Client: The target is the bacterial enzyme 3-deoxy-D-manno-octulosonate 8-phosphate phosphatase: MPMTMQLPFPDLSRIRLLLVDVDGVLTDGGLYYFAEQDFALRFHVRDGLGLRRAVEAGIIGGVVSGRSSPQVRRRAEELGLEEIHLAVRDKGAVVREILERREIAGEQACFIGDDVVDLPAMALVGLPVAVADAVTEVRRAARLVTRASGGQGAVREVIDLLLAERRNADHPRESQP

My starting design is a 79-residue minibinder: NIVREKYRLEELKKGGITYDLLIRISLTEDGKLIVFVWYKESGEDRYELFYAEEITTENSEELADDSDEIVESVLEKIR

Structure prediction before any mutation:
Amino acid sequence: MPMTMQLPFPDLSRIRLLLVDVDGVLTDGGLYYFAEQDFALRFHVRDGLGLRRAVEAGIIGGVVSGRSSPQVRRRAEELGLEEIHLAVRDKGAVVREILERREIAGEQACFIGDDVVDLPAMALVGLPVAVADAVTEVRRAARLVTRASGGQGAVREVIDLLLAERRNADHPRESQP
Amino acid sequence: NIVREKYRLEELKKGGITYDLLIRISLTEDGKLIVFVWYKESGEDRYELFYAEEITTENSEELADDSDEIVESVLEKIR
């Protein structure tokens, strides 16, 4: 077995689009009920910093959610996510539209999901990811399973991997003569 | 020759240092599991191969789909 500096995922530096589910991915799936107000959602700050850094590095970020929520729109906007898709009934159709409109190959896209409604979107991307507590079908369909569960920094784990691989591709220090 | 590949992100704390682990579990056409373990210190960019092993077992497809036992075994080996 050769002992090399090869990347475990040699195609990760090509990812240009990162799309994530919200419930059960950016959140733990929990809802905070108030007597006379909408739901509250809890987002993890490490995911937020990660998404901000991905956008700053030139990755197009987005959310694809079956839930219509002003909290999600506000969070996505403050993080600089350009693709904000709420109240989505068919996540595959949305991802396909994004890929076509932006002229991005599926192999250059990542989708992070947790439940069966995410499977059509995951099938269209080169890096389908499941959070640790995703349902069995989603974990089976994923190329990568995170250590953290949804809402516990899982999105940050993926972003850190993507950004490290982009830096490696931009600065191939091991290839010096 | 590889019919299925899955990656797991894990963490190892050892000697006061936190390591990021990337574990690749590959299923071959003849039913073998090949496990590669890459590591790096947290905050660094480049993974290095730590070791690789081949596992032959009757339930290889189930372990390739649900790899928790493999991951636990890896973590126990590297303390």
């Amino acid at each position: 077995m050769p002992m090399t500096m090869q990347l475990p995922f040699p195609d990760l530096s090509r990812i240009r689009l990162l799309l994530v589910d919200v419930d059960g991915v950016l959140t733990d799936g929990g809802l905070y009920y108030f007597a006379e107000q909408d739901f509250a959602l809890r987002f993890h700050v490490r995911d937020g910093l990660g998404l901000r850094r991905a956008v700053e590095a030139g990755i197009i970020g987005g959310v694809v959610s079956g839930r219509s929520s002003p909290q999600v729109r506000r969070r996505a906007e403050e993080l600089g996510l350009e693709e904000i898709h709420l109240a989505v009934r068919d996540k595959g159709a949305v991802v396909r539209e994004i890929l076509e409109r932006r002229e991005i190959a599926g192999e250059q896209a990542c989708f992070i999901g947790d439940d069966v409604v995410d499977l059509p979107a995951m099938a269209l991307v080169g890096l389908p990811v499941a959070v640790a507590d995703a349902v069995t079908e989603v974990r089976r369909a994923a190329r990568l399973v995170t250590r953290a569960s949804g809402g516990q920094g899982a999105v940050r784990e993926v972003i850190d991997l993507l950004l490290a691989e982009r830096r490696n591709a931009d600065h191939p220090r091991e290839s010096q003569p | 020759n590889i019919v299925r590949e899955k990656y797991r992100l894990e963490e190892l704390k050892k000697g006061g240092i936190t390591y990021d682990l990337l574990i690749r579990i590959s299923l071959t056409e003849d039913g073998k599991l090949i496990v590669f373990v890459w590591y790096k210190e947290s905050g660094e960019d480049r993974y290095e191969l730590f070791y690789a092993e081949e596992i032959t077992t009757e339930n290889s497809e189930e372990l390739a789909d649900d790899s928790d036992e493999i991951v636990e075994s890896v973590l126990e080996k590297i303390r």

Where does it sit?

Consultant: Its first strand pairs with the target backbone from R143 to R147. Target R139 and R140 flank one side; P8, F9 and the helix carrying A164 to N168 flank the other. Every structure and binding effect here is a computed estimate, with no measurement behind it. We compare each mutant with the reference, meaning the best design so far.

Client: Does Y7S+L9G+A52G hurt binding?

Consultant: Yes, it is predicted to hurt badly. Binder Y7 rests on target P8, F9 and L144, and binder L9 on target L144 and T146, while both pair with the target backbone. Binder A52 has no consistent contact. The mutant has no reliable placement, plausibly because it sheds hydrophobic surface and glycine loosens strands.

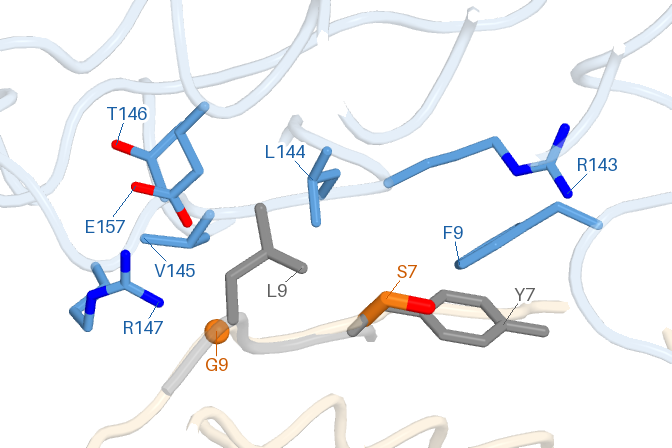
Y7S+L9G near target F9, L144 and T146, with old side chains gray, new ones orange and target residues blue. Dashes in these pictures mark polar contacts in a single prediction; the text follows the consensus of the predictions, so the two can differ.

Client: Any binding penalty from Y7P+W38F?

Consultant: Yes, a large predicted penalty. Binder Y7 and W38 both lean on target P8, and Y7 forms backbone hydrogen bonds with target R143 and V145. No dependable complex emerges for the mutant. Proline lacks the amide hydrogen used in strand pairing, making it a natural suspect, though W38F may contribute.

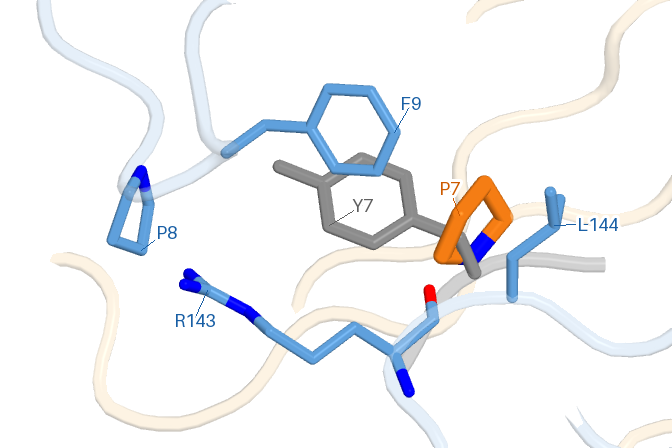
Y7P beside target P8, F9, R143 and L144.

Client: Say we put L9E+E10D into the binder. Gain, loss, or no real change?

Consultant: A large loss, as modelled. Binder L9 covers target L144 and T146, whereas binder E10 only grazes target R147. The mutant cannot be placed with confidence. Burying a charge where leucine sits seems costlier than shortening a peripheral acid, but the changes are not separated.

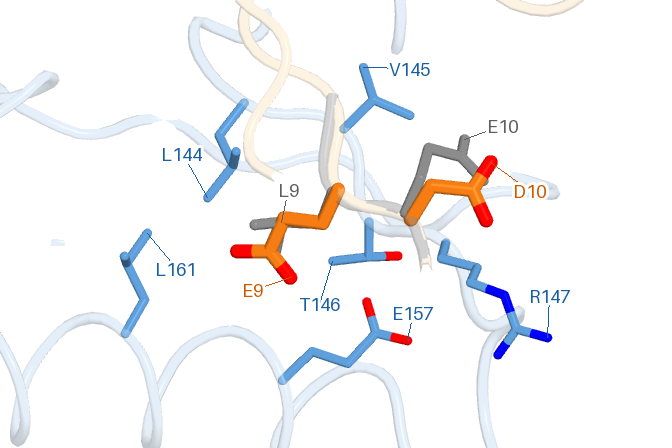
L9E+E10D laid onto the reference pose, near target L144, T146 and R147.

Client: Tell me if R24H+A52L compromises binding.

Consultant: It doesn't; predicted binding strengthens, and this becomes the reference. Binder R24 only brushes target P8, and H24, like either residue at binder position 52, makes no lasting contact. Elsewhere, binder E5 gains a salt bridge with target R143, and binder W38 reaches target M5. The benefit may be indirect, since contacts at the changed positions don't explain it.

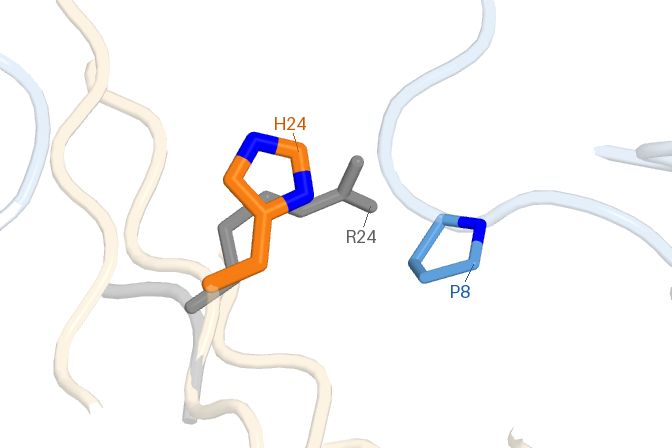
R24H near target P8.

Client: Is E5N+D65Q+D68E expected to bind less well than the reference?

Consultant: Yes, it is expected to bind less well. Binder E5, D65 and D68 form salt bridges with target R143, R140 and R139, respectively. Afterward N5 hardly reaches its partner, Q65 keeps packing and forms a hydrogen bond, and E68 loses steady contact despite keeping its charge. Poorer charge pairing with this arginine-rich surface is a likely cause.

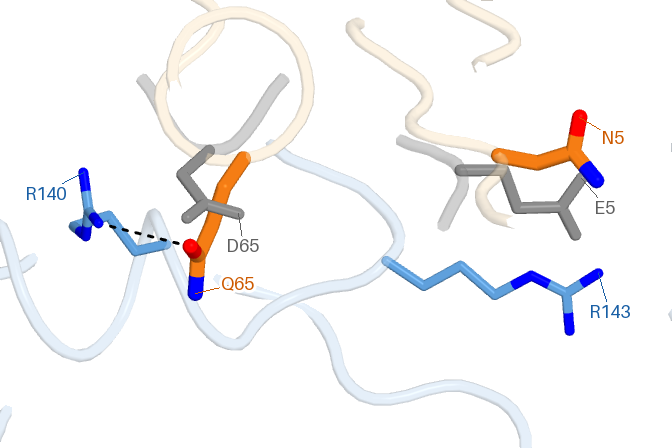
E5N+D65Q with target R140 and R143.

Client: Is K6M+Y7Q a gain or a loss, in your view?

Consultant: Seemingly a heavy loss, going by the prediction. Binder K6 donates hydrogen bonds to the backbone of target R139, R140 and A142, which methionine's side chain cannot do. Glutamine puts a polar group where binder Y7 meets hydrophobic target F9 and L144. Either could explain why no convincing bound arrangement appears.

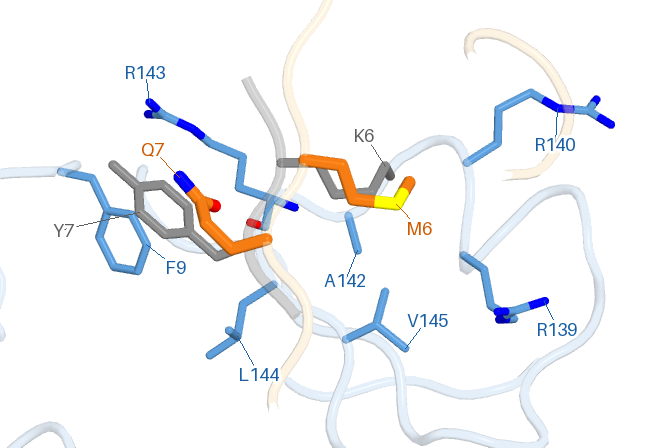
K6M+Y7Q among target F9, R139, R140, A142 and L144.

Client: Does W38F+R46Y hurt binding?

Consultant: Yes, predicted binding suffers greatly. Yet binder F38 still lies against target M5 and P8, and binder Y46 keeps the contacts with target N168, H171 and R173. Binder L9 and D45 stop packing against target E157 and R167, respectively, while binder L49 picks up target M3. These shifts don't explain so large a drop.

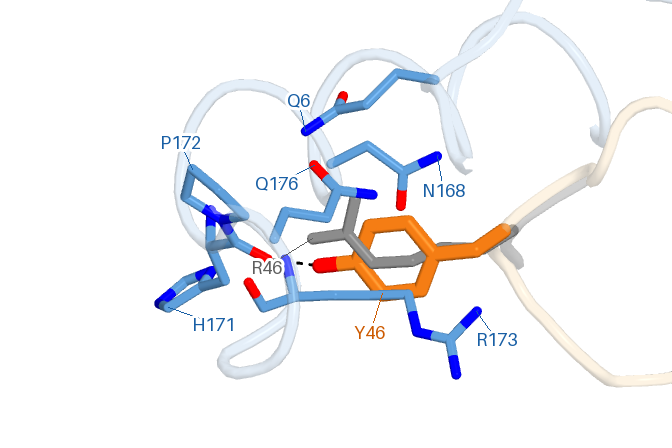
R46Y beside target N168, H171 and R173.

Client: Any penalty from L9E+R46L?

Consultant: Yes, a severe one is predicted. In the reference, binder L9 touches target L144, T146 and E157, and binder R46 meets target N168, H171 and R173. The mutant has no trustworthy pose. Both mutants carrying L9E behave this way, suggesting that an acid sits poorly between a leucine and another acid, although neither isolates it.

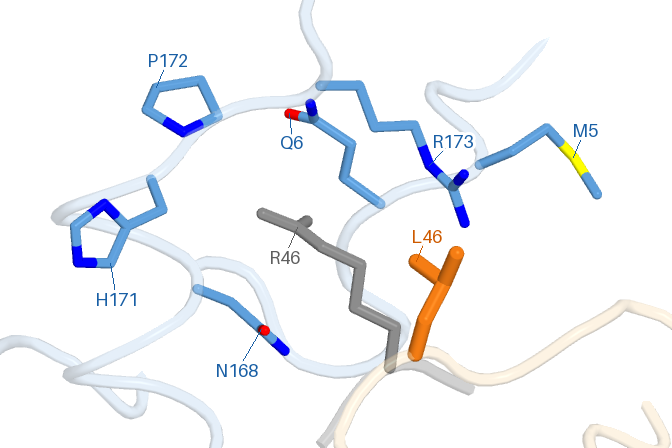
R46L laid onto the reference pose, near target N168, H171 and R173.

Client: Say we introduce E11Q+W38Y. Gain, loss, or no real change?

Consultant: No real change in predicted binding, so the reference stays. Binder Q11 replaces the salt bridge to target R147 with a hydrogen bond and keeps the packing. Binder Y38 stays on target P8 and trades target M5 for L7. Each new side chain appears to do much the same job as the old.

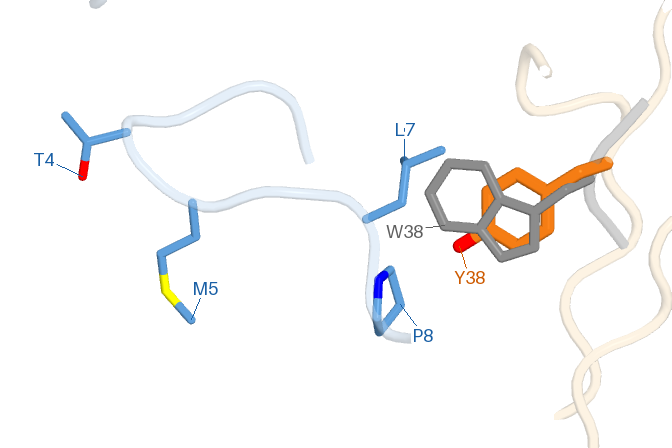
W38Y near target M5, L7 and P8.

Client: Tell me if Y7M+E11Q+D65E compromises binding.

Consultant: No, it improves computed binding, and all three changes enter the reference. Binder M7 gives up tyrosine's contacts with target P8 and F9, but keeps the strand pairing and nestles against target P10, R143 and L144. Binder Q11 hydrogen-bonds to target R147, binder E65 loses the salt bridge to target R140, and binder L22 gains target L161. Flexible, hydrophobic methionine may fit this patch better, but the credit belongs to the combination.

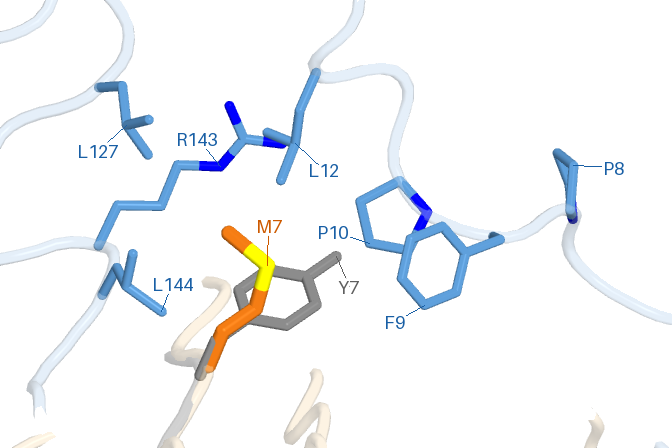
Y7M among target P8, F9, P10, R143 and L144.

Client: Would K6Y+D45N+E65N be predicted to bind less well than the reference?

Consultant: Yes, its predicted binding is much weaker. Binder Y6 lies against target R143 without lysine's hydrogen bonds, though binder R4 now reaches the backbone of target R140 and A142. Binder N45 exchanges the salt bridge to target R167 for a hydrogen bond, binder N65 rests on target R140, and binder Q11 loses its hydrogen bond to target R147. Losing the lysine and the charge pair could both matter.

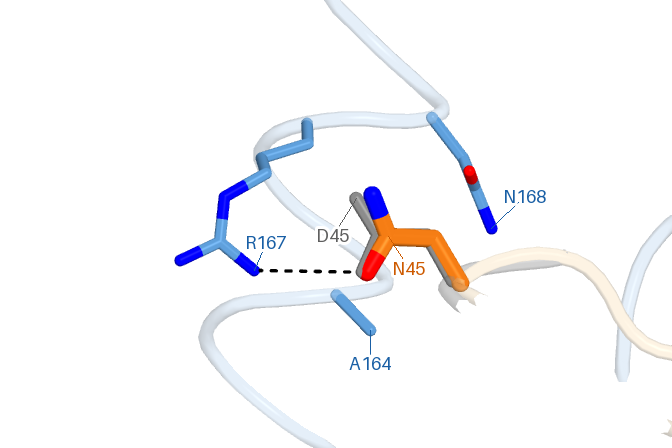
D45N beside target A164, R167 and N168.

Client: Would you call E10R+F36M a gain or a loss?

Consultant: A loss, according to the prediction. Binder position 10 only skims target R147 with either side chain, and binder position 36 goes from no consistent contact to grazing target P8. The contacts leave this unexplained; added positive charge near target arginines, or altered packing within the binder, are only guesses.

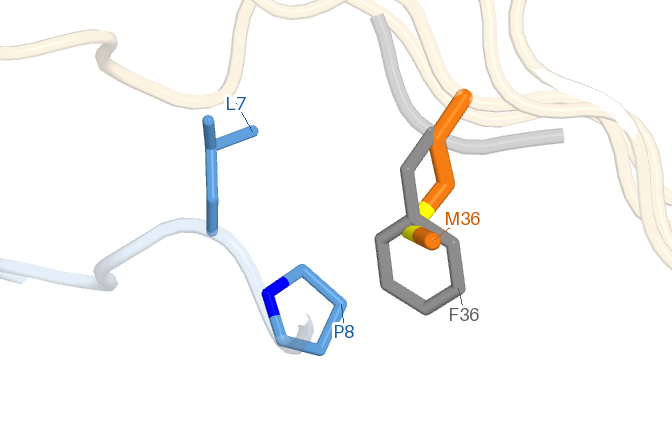
F36M near target L7 and P8.

Client: Does K6P+E48Q hurt binding?

Consultant: Yes, modelled binding falls sharply. Binder P6 touches target R143, L144 and V145, but lysine's hydrogen bonds vanish, and binder M7 no longer packs against target R143 and L144. Binder position 48 remains at the fringe of target R173. Proline probably both removes an anchor and distorts the strand.

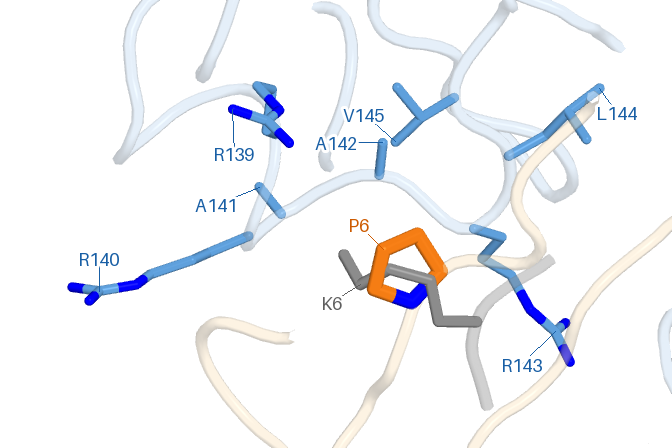
K6P beside target R139, R140 and A142 through V145.

Client: Any binding penalty from E5R+K6R?

Consultant: Yes, a steep predicted penalty. Binder R5 forfeits the salt bridge with target R143 and brings a like charge near it. Binder R6 still bonds to the backbone of target R140 and A142 but misses R139. Charge reversal, a poorer fit for arginine's broad tip, or both may be responsible.

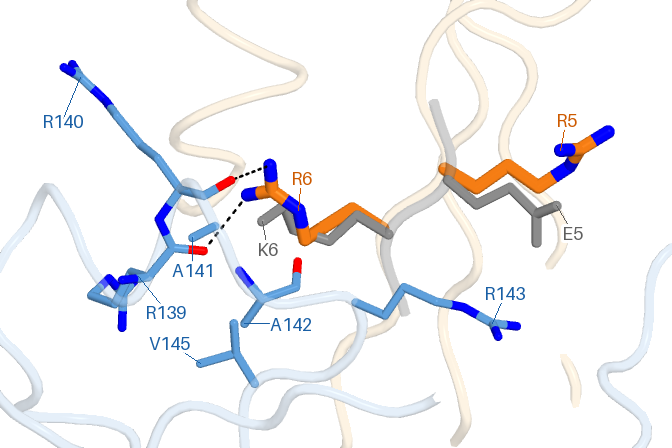
E5R+K6R with target R139, R140, A142 and R143.

Client: Say we make E5D+E65L. Gain, loss, or no real change?

Consultant: A predicted gain, and both changes are kept. Binder D5 retains the salt bridge to target R143 and adds packing against it. Binder L65 lies against target R140, which E65 scarcely reaches. Binder E62 also gains a salt bridge with that arginine, and binder M7 extends to target L12. Leucine may suit arginine's hydrocarbon stem while a nearby acid pairs with its charge.

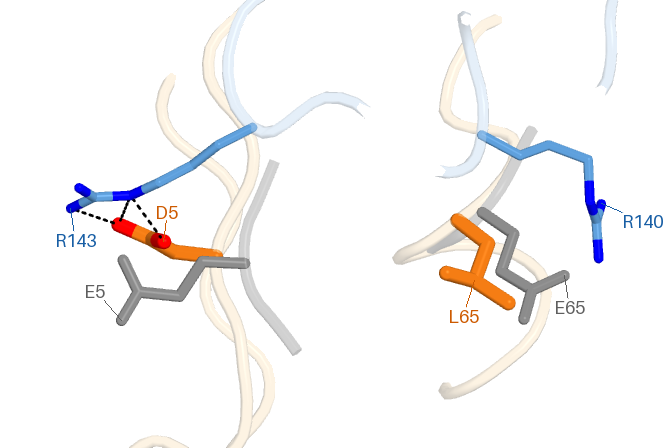
E5D+E65L with target R140 and R143.

Client: Which design is best overall?

Consultant: That one, carrying E5D+Y7M+E11Q+R24H+A52L+D65L relative to the start. It is predicted to bind far better than the starting design, with a confidently modelled interface: NIVRDKMRLEQLKKGGITYDLLIHISLTEDGKLIVFVWYKESGEDRYELFYLEEITTENSEELALDSDEIVESVLEKIR

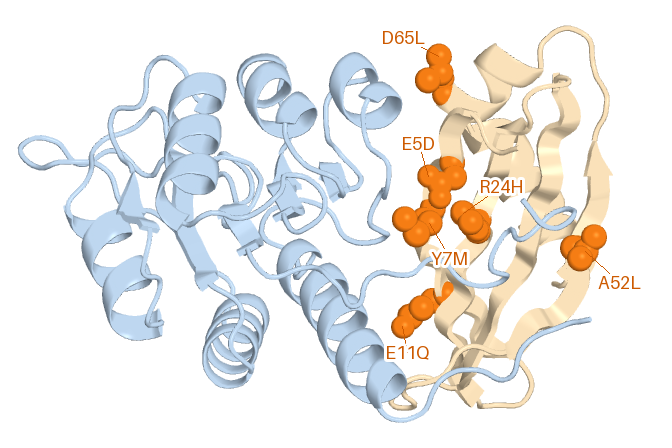
The final complex, with the target pale blue, the binder pale orange and side chains that differ from the start as orange spheres.

Client: So what does this target want from a binder?

Consultant: The predictions favor an intact first strand paired with target R143 and V145. On that binder strand they favor an acid at 5 facing target R143, lysine at 6 for the backbone of target R139, R140 and A142, and hydrophobic side chains at 7 and 9, here methionine and leucine, around target L144. Binder position 11 seems to accept glutamate or glutamine against target R147.

Around this core, the favored design sets binder D45, E62 and D68 against target R167, R140 and R139, respectively, with binder L65 also covering target R140. It keeps binder W38 and R46, and carries H24 and L52, whose role is unclear.

The predictions disfavor mutants that replace binder K6, put proline or glycine into the pairing strand, place serine or glutamine at 7 or an acid at 9, or remove the acid at 5. Because every mutant combines changes, these preferences for single positions remain inferences.